# Shaping a minibinder for a Paenibacillaceae restriction endonuclease

The target is a restriction endonuclease, a DNA-cutting enzyme, from the bacterial family Paenibacillaceae. The sequence used here may be a single domain of it. Its binding site spans helices and loops and is mostly polar, with asparagines and charged side chains surrounding a little hydrophobic surface.

Target sequence: MSGKLTDTQLITADLHSLSGTDFERLMESYYKDQGYSVERIGGSGDSEVDLILRGKEGYKIAVQCKRWKQNVRNDTVLRLKAGKQVHGCYDAWIVTTSNFTNFARRDAERLNIKLINGIALENKLNAWKKKKRV

The starting design is a 71-residue minibinder: QLSKEGKKSERQKRKEIKQAIKYLIQDIQYAIYLIKKAIKNGNYDKETIQDIKDAIANVKEDLKELISLLA

Modelled complex:
């Protein structure tokens, strides 16, 4: 057996205990199972985009994955807006294991950036876990 | 014209109040989520307690903002 976590082990782990890399791998696996084509972007200091998703129509979604305790702030939202444009994406999402500041929420609404906090994320992963068992 | 601008201002104010209530509820739910998780895991270490304290502080700030909008 390799020491690499399986998808089941990743899904059942406490989200806050995952490394940043493991969290990105979890989110890649999740979105692939949701029917997206997923491209992982390397951790460049220039880009706040971790994943590029493509749906059936080929439209692109820029996704930022934040595995950390602190609330995601407005500067992350603004940087993702720029990253969305750089990668030619139609939509942009921020997924975090924690929460968002109110300023981040207001600017995300103005910029049409979707925010998924740790509660919403856990609910999505729990629903995914059920489907994989069935 | 003034009636139309007065409607926009009142509509914008109601939207801000609704948004502040939404944020307050979201942050209360997040604080409860962290507390329930700590209890479920039996984990009360310093970092976990600090995360809960920070979440409660966010709720306090949200309440202050909502009260300010109602004044």
């Amino acid at each position: 057996m390799s020491g690499k976590l399986t998808d089941t082990q990743l899904i059942t782990a406490d989200l806050h205990s995952l490394s940043g890399t493991d969290f990105e791998r979890l989110m890649e696996s999740y979105y692939k199972d949701q029917g997206y084509s997923v491209e992982r972007i390397g951790g460049s200091g220039d880009s706040e985009v971790d994943l590029i998703l493509r749906g059936k129509e080929g439209y692109k979604i820029a996704v930022q994955c934040k595995r950390w305790k602190q609330n995601v702030r407005n500067d992350t939202v603004l940087r993702l807006k720029a990253g969305k444009q750089v990668h030619g994406c139609y939509d942009a999402w921020i997924v975090t294991t924690s929460n968002f500041t109110n300023f981040a929420r207001r600017d995300a609404e103005r910029l049409n950036i979707k925010l998924i906090n740790g509660i919403a994320l856990e609910n999505k992963l729990n629903a995914w876990k059920k489907k994989k068992r069935v | 014209q003034l009636s139309k601008e007065g409607k926009k201002s009142e509509r914008q104010k109601r939207k801000e109040i609704k948004q502040a209530i939404k944020y307050l509820i979201q942050d209360i739910q997040y604080a409860i989520y962290l507390i329930k998780k700590a209890i479920k895991n039996g984990n009360y270490d310093k970092e976990t307690i600090q995360d809960i304290k920070d979440a409660i502080a966010n709720v306090k700030e949200d309440l202050k903002e909502l009260i300010s909008l109602l004044a």

The binder meets the site with two helices. On helix 1, Gln19, Tyr23, Gln26 and Asp27 face the target helix carrying Asn102, Arg105, Arg106 and Glu109, while Tyr30 and Tyr33 rest against target Ile119. On helix 2, Glu47, Asp62 and Glu65 reach target Lys69, Asn102 and Arg106, respectively.

Each trial makes one or more replacements in the current lead, the best design up to that point. All structures and binding effects described here are computed, and none comes from an experiment.

## Around target Asn99 and Asn102

Trial 1 makes the replacement D27N, and predicted affinity is much lower. Binder Asp27 forms a salt bridge with target Arg105 and a hydrogen bond with target Asn99. Asparagine has nearly the same shape but no charge, and the variant cannot be placed reliably on the target. Losing the charge pair is a plausible cause, at least with the neighbors this position has in the starting design.

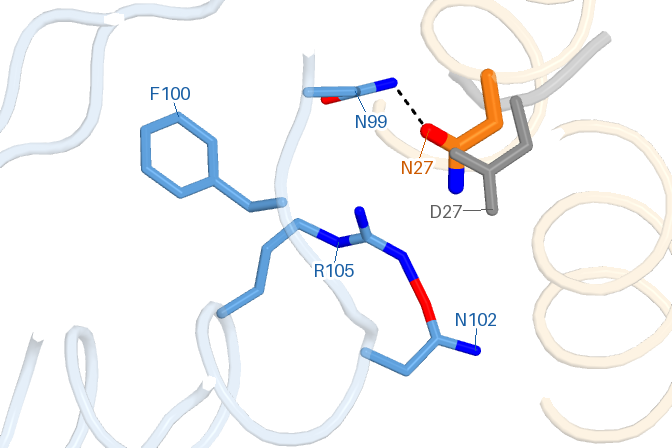
D27N is shown with the old side chain in gray, the new one in orange, and target Asn99, Phe100, Asn102 and Arg105 in blue. Here and below, any dashes link polar atoms that lie close in one sampled model; the description keeps to bonds found in a majority of the models.

In trial 2, D62T is predicted to weaken binding greatly. Threonine keeps the hydrogen bond that binder Asp62 makes from helix 2 to target Asn102, but contacts shift on helix 1. Binder Gln19 and Tyr23 lose their hydrogen bonds to target Arg106, and Tyr23 comes away from target Asn102, although binder Tyr33 gains contact with target His16. A neutral, branched side chain here may alter how the whole binder sits.

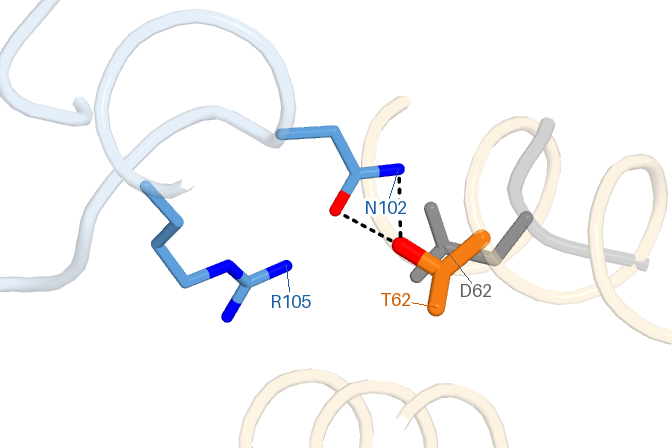
D62T is shown beside target Asn102 and Arg105.

## The middle of helix 1

Trial 3 combines Y23L/K37Y/E65N, with a strongly negative predicted effect. In the current lead, binder Tyr23 lies against target Asn102, Arg105 and Arg106, while binder Lys37 and Glu65 form salt bridges with target Asp14 and Arg106. The variant gives up that ring and both charges, and no dependable model of its complex emerges. Any of these losses could be responsible.

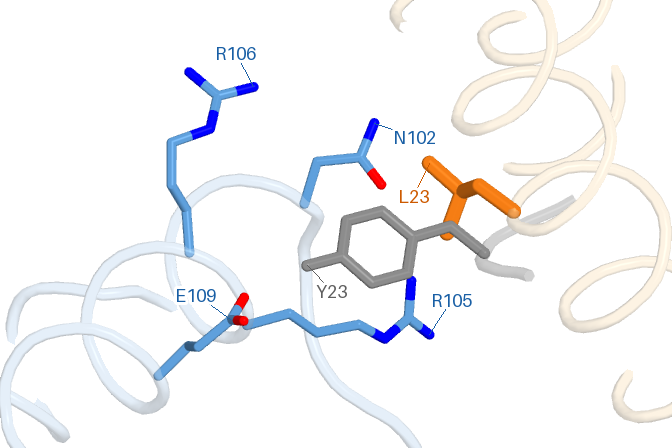
Y23L is shown with target Asn102, Arg105, Arg106 and Glu109.

Trial 4, Y30L/K37I/N58R, is predicted to be very harmful. Binder Tyr30 covers target Ser98, Asn99 and Ile119, a surface that leucine may be too small to span. Isoleucine cannot keep the salt bridge from binder Lys37 to target Asp14, and a long, positive arginine replaces binder Asn58, which only grazes target Asn71. The variant's binding position is uncertain, and the effects cannot be separated.

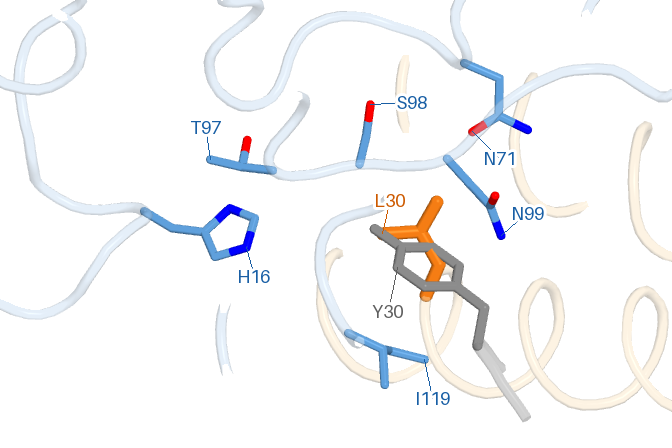
Y30L is shown with target residues including Ser98, Asn99 and Ile119.

With Q26I alone, trial 5 has higher predicted affinity. Binder Gln26 lies against target Arg105 and hydrogen-bonds to it, whereas isoleucine makes only light contact with target Asn99, Arg105 and Asn117. The contacts therefore do not explain the gain. One possibility is that a nonpolar side chain costs less to shield from water here than an amide does. The Q26I variant becomes the current lead.

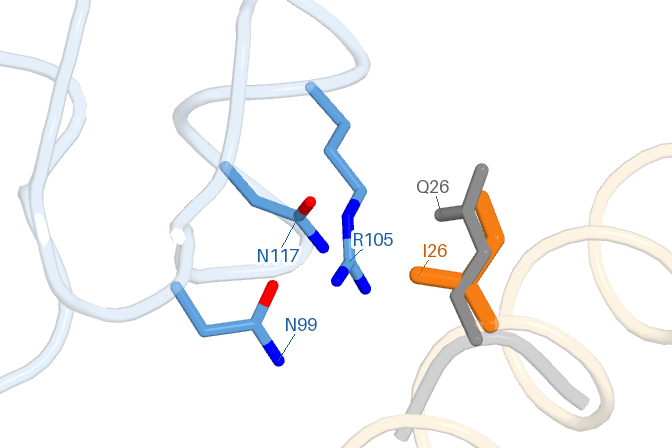
Q26I is shown near target Asn99, Arg105 and Asn117.

Trial 6 introduces Y23Q/Y30S/D51W, and predicted affinity falls sharply. The binder loses the ring at position 23, beside target Arg105 and Arg106, and the ring at position 30, against target Ser98, Asn99 and Ile119. Tryptophan also replaces binder Asp51, which in this lead forms a salt bridge with target Lys69. Lost packing is a reasonable suspect, but there is no trustworthy bound structure to check it against.

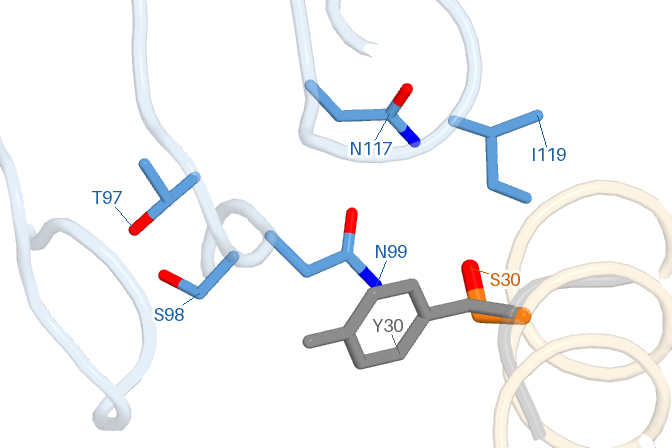
Y30S, overlaid on the earlier design's pose, is shown with target residues including Ser98, Asn99 and Ile119.

Trial 7, Q19R/D27N/Y30W, is predicted to strengthen binding. Binder Trp30 keeps the tyrosine's contacts with target Ser98, Asn99 and Ile119 and extends to Gly118. Binder Arg19 trades glutamine's hydrogen bonds for a salt bridge with target Glu109, though it sits near the like charge of target Arg106. Binder Asn27 gives up its salt bridge but hydrogen-bonds to target Asn99, Asn102 and Arg105. Elsewhere, binder Ile26 settles against target Arg105, and binder Glu65 loses its pairing with target Arg106.

All three replacements enter the current lead, and none can be credited alone. Notably, D27N is predicted to be very harmful by itself in trial 1, which suggests that its effect depends on the surrounding side chains.

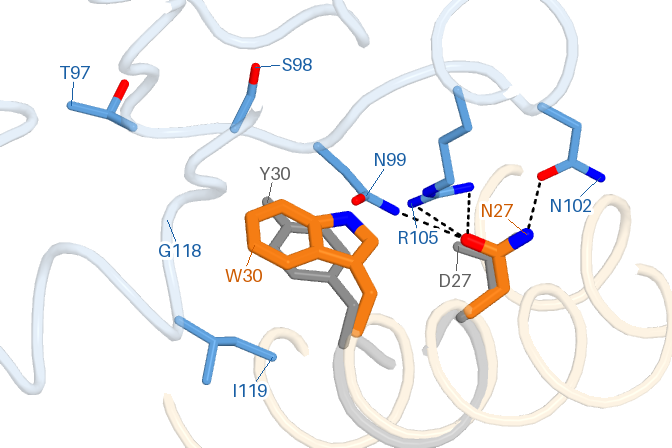
Y30W and D27N are shown with target residues including Asn99, Asn102, Arg105, Gly118 and Ile119.

## Facing the target's arginines and Ile119

In trial 8, R19W/Y23T/D51Q leaves predicted affinity about the same. Binder Thr23 loses the tyrosine's packing and instead hydrogen-bonds to target Arg105. Meanwhile, binder Trp19 spreads over target Asn102, Arg105 and Arg106, with a hydrogen bond to Glu109 replacing the salt bridge. A ring one helical turn away may thus be standing in for the missing one. Binder Gln51 gains a hydrogen bond to the backbone of target Lys69, while binder Asn27 loses its bond to target Arg105. The current lead stays.

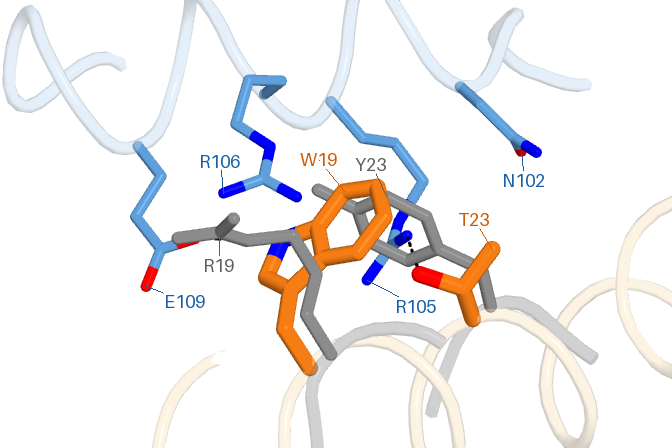
Y23T and R19W are shown beside target Asn102, Arg105, Arg106 and Glu109.

Trial 9 tests Y23F/W30Y/K37R, which is predicted to be harmless but brings no gain. Binder Phe23 rests on target Asn102, Arg105 and Arg106 without the tyrosine's hydrogen bonds. Binder Tyr30 covers target Ser98, Asn99 and Ile119 but misses Gly118. Binder Arg37 keeps the hydrogen bond that Lys37 now makes to target His16 and also leans against that residue. Exchanging one aromatic ring for another seems tolerable in this combination, which is not carried forward.

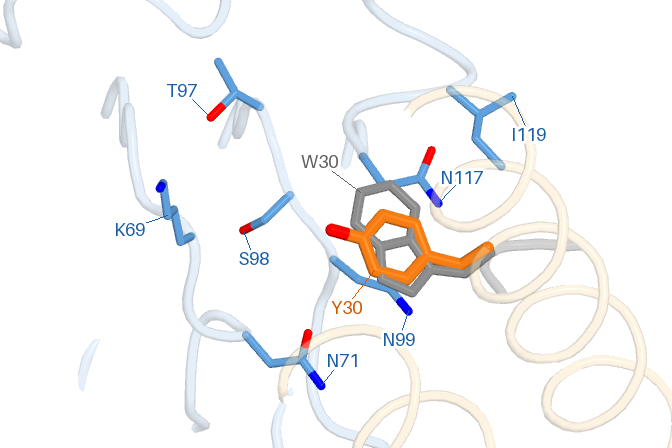
W30Y is shown with target residues including Ser98, Asn99, Asn117 and Ile119.

For trial 10, Y23F/Q29E/W30Q, the predicted effect is strongly negative. The variant has no well-defined place on the target, so only the old contacts offer clues. Binder Phe23 is tolerated in trial 9, and binder Gln29 merely brushes target Ile119. Suspicion therefore falls on the exchange of the broad Trp30 ring for a flexible, polar glutamine, though this trial does not isolate it.

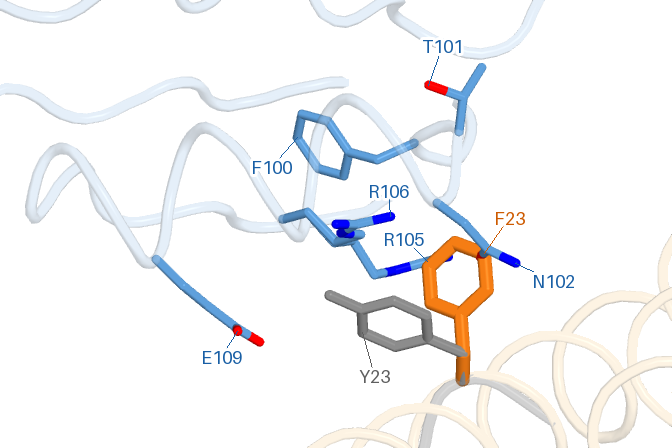
Y23F, overlaid on the earlier design's pose, is shown with target residues including Asn102, Arg105, Arg106 and Glu109.

Trial 11 makes the single replacement K37A, and predicted binding is essentially unchanged. Binder Lys37, toward the end of helix 1, hydrogen-bonds to target His16, while alanine makes no lasting contact. That bond appears to contribute little, as is common at the rim of an interface, where water competes for polar groups. The current lead keeps its lysine.

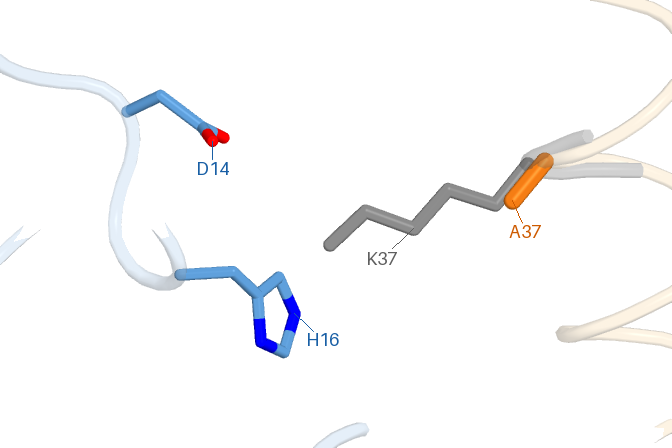
K37A is shown near target Asp14 and His16.

W30R, in trial 12, is predicted to weaken binding severely. Binder Trp30 lies across target Ser98, Asn99, Gly118 and Ile119, and with arginine there the complex can no longer be modelled with confidence. Arginine is large, but it is also flexible and charged, probably a poor match for this uncharged patch. As the only replacement, it directly shows how sensitive the prediction is to position 30.

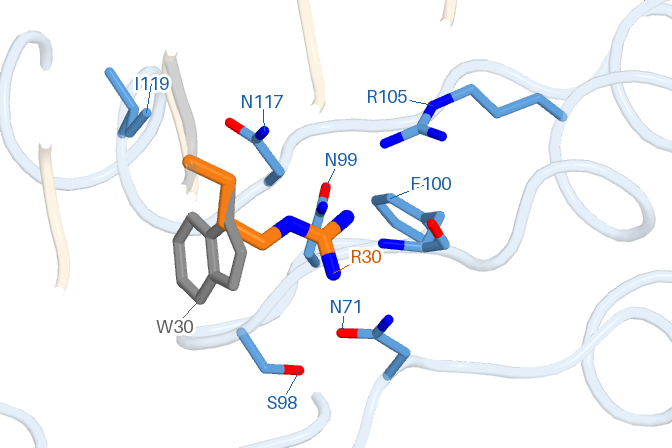
W30R, overlaid on the earlier design's pose, is shown with target residues including Ser98, Asn99, Arg105 and Ile119.

## Helix 2 and the edges of the site

Trial 13 brings together K22E/Q29E/N58V, with a neutral predicted effect. Reversing the charge of binder Lys22 removes its salt bridge with target Glu109. Binder Glu29 skims target Ile119 as glutamine does, and binder Val58 loses the asparagine's faint contact with target Asn71. These peripheral contacts seem dispensable, and the current lead is unchanged.

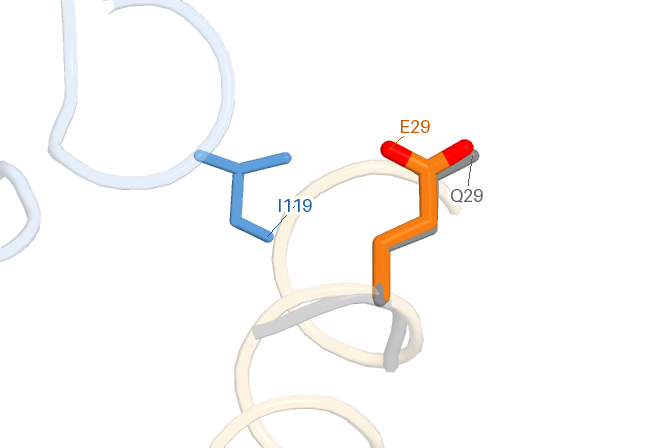
Q29E is shown next to target Ile119.

Trial 14, K8L/D51Q/N58D, is predicted to be helpful. On helix 2, binder Asp51 and Asn58 hardly reach the target. Their successors both form hydrogen bonds, Gln51 to the backbone of target Lys69 and Asp58 to target Asn71. Glutamine offers extra length, and a carboxylate is a good acceptor for an asparagine amide. Binder position 8 has no steady contact before or after.

The new bonds plausibly explain the gain, but no replacement is isolated, and D51Q also appears in the neutral trial 8. All three pass into the current lead.

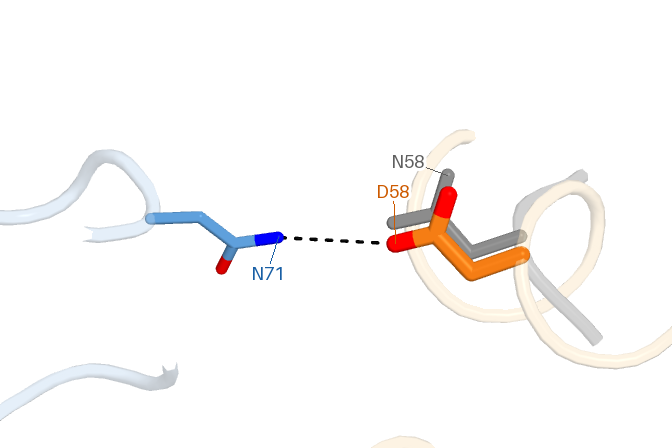
N58D is shown beside target Asn71.

In trial 15, D62E gives lower predicted affinity. Glutamate preserves the charge and the hydrogen bond to target Asn102, but binder Asn27 loses its bond to target Asn99. The extra methylene may nudge the neighboring polar network out of alignment. As with threonine in trial 2, the local bond survives while contacts on helix 1 suffer.

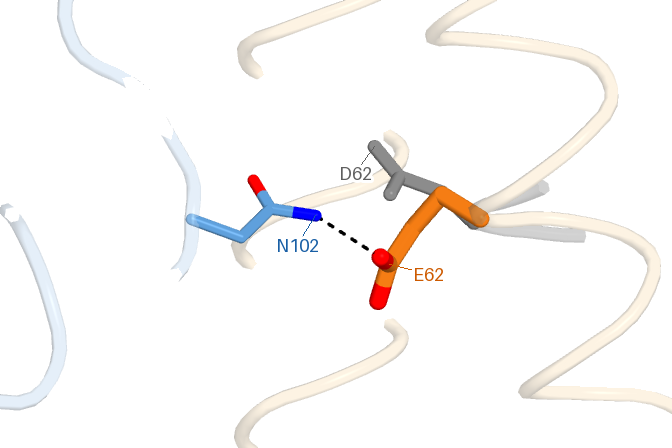
D62E is shown beside target Asn102.

## The face and flank of helix 1

Trial 16 applies R19K/I26N/N27Q and is predicted to weaken binding markedly. Binder Lys19 keeps the positive charge but loses arginine's salt bridge with target Glu109. Binder Gln27 only loosely approaches target Asn99, Asn102 and Arg105, to which the shorter asparagine hydrogen-bonds. Binder Asn26 still lies against target Arg105 and adds hydrogen bonds to it and Asn99, apparently without making up the loss. Side-chain geometry seems to matter here as much as chemical class, and the replacements are dropped.

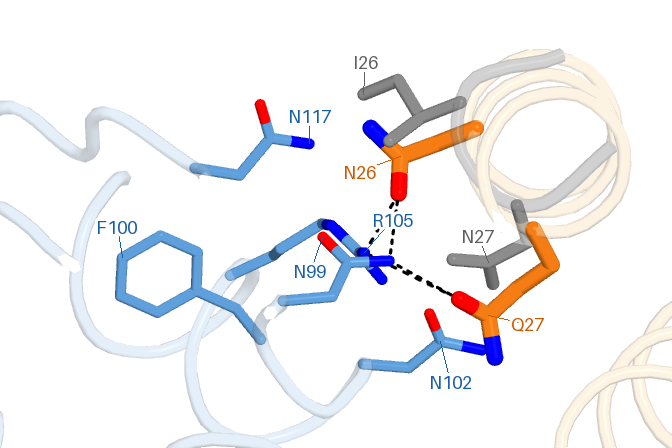
N27Q and I26N are shown with target Asn99, Phe100, Asn102, Arg105 and Asn117.

With Q29F, trial 17 shows no appreciable change in predicted affinity. Phenylalanine, like binder Gln29, makes only glancing contact with target Ile119. A hydrophobic ring presumably adds little where it cannot sit against the surface, and the current lead keeps glutamine.

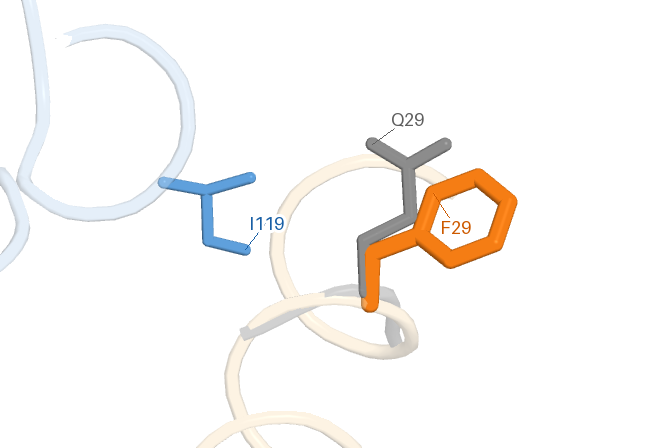
Q29F is shown next to target Ile119.

## The whole interface

The best design overall is the one from trial 14. It carries K8L/Q19R/Q26I/D27N/Y30W/D51Q/N58D, its interface is modelled with confidence, and its predicted affinity is much higher than that of the starting design.

Final sequence: QLSKEGKLSERQKRKEIKRAIKYLIINIQWAIYLIKKAIKNGNYDKETIQQIKDAIADVKEDLKELISLLA

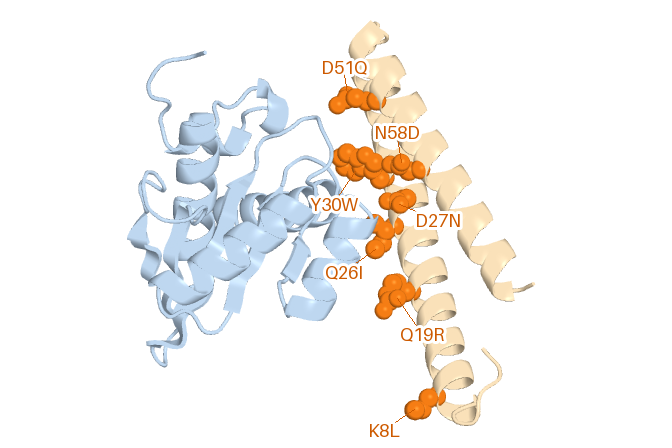
The final complex is shown with the target in pale blue, the binder in pale orange, and side chains that differ from the start as orange spheres.

The predictions favor an aromatic ring at binder position 30, either tryptophan or tyrosine, over target Ser98, Asn99 and Ile119. They also favor a ring against target Asn102, Arg105 and Arg106, supplied by tyrosine or phenylalanine at binder position 23, or possibly tryptophan at 19. Between the rings, isoleucine is preferred to glutamine at position 26.

Around this core, the predictions favor polar side chains of the right reach. Binder Asp62 suits target Asn102 better than threonine or glutamate does. Binder Asn27 links target Asn99, Asn102 and Arg105 in the company of Arg19, Ile26 and Trp30, although the starting design strongly prefers aspartate there. Binder Arg19, Gln51 and Asp58, each adopted as part of a group, engage target Glu109, Lys69 and Asn71, respectively. Binder positions 22, 29 and 37 appear more forgiving.

The changes to avoid, according to these predictions, are a nonaromatic residue at binder position 30, removal of the ring at 23 with nothing to cover for it, and seemingly conservative replacements at 27 or 62 made without checking the neighboring contacts.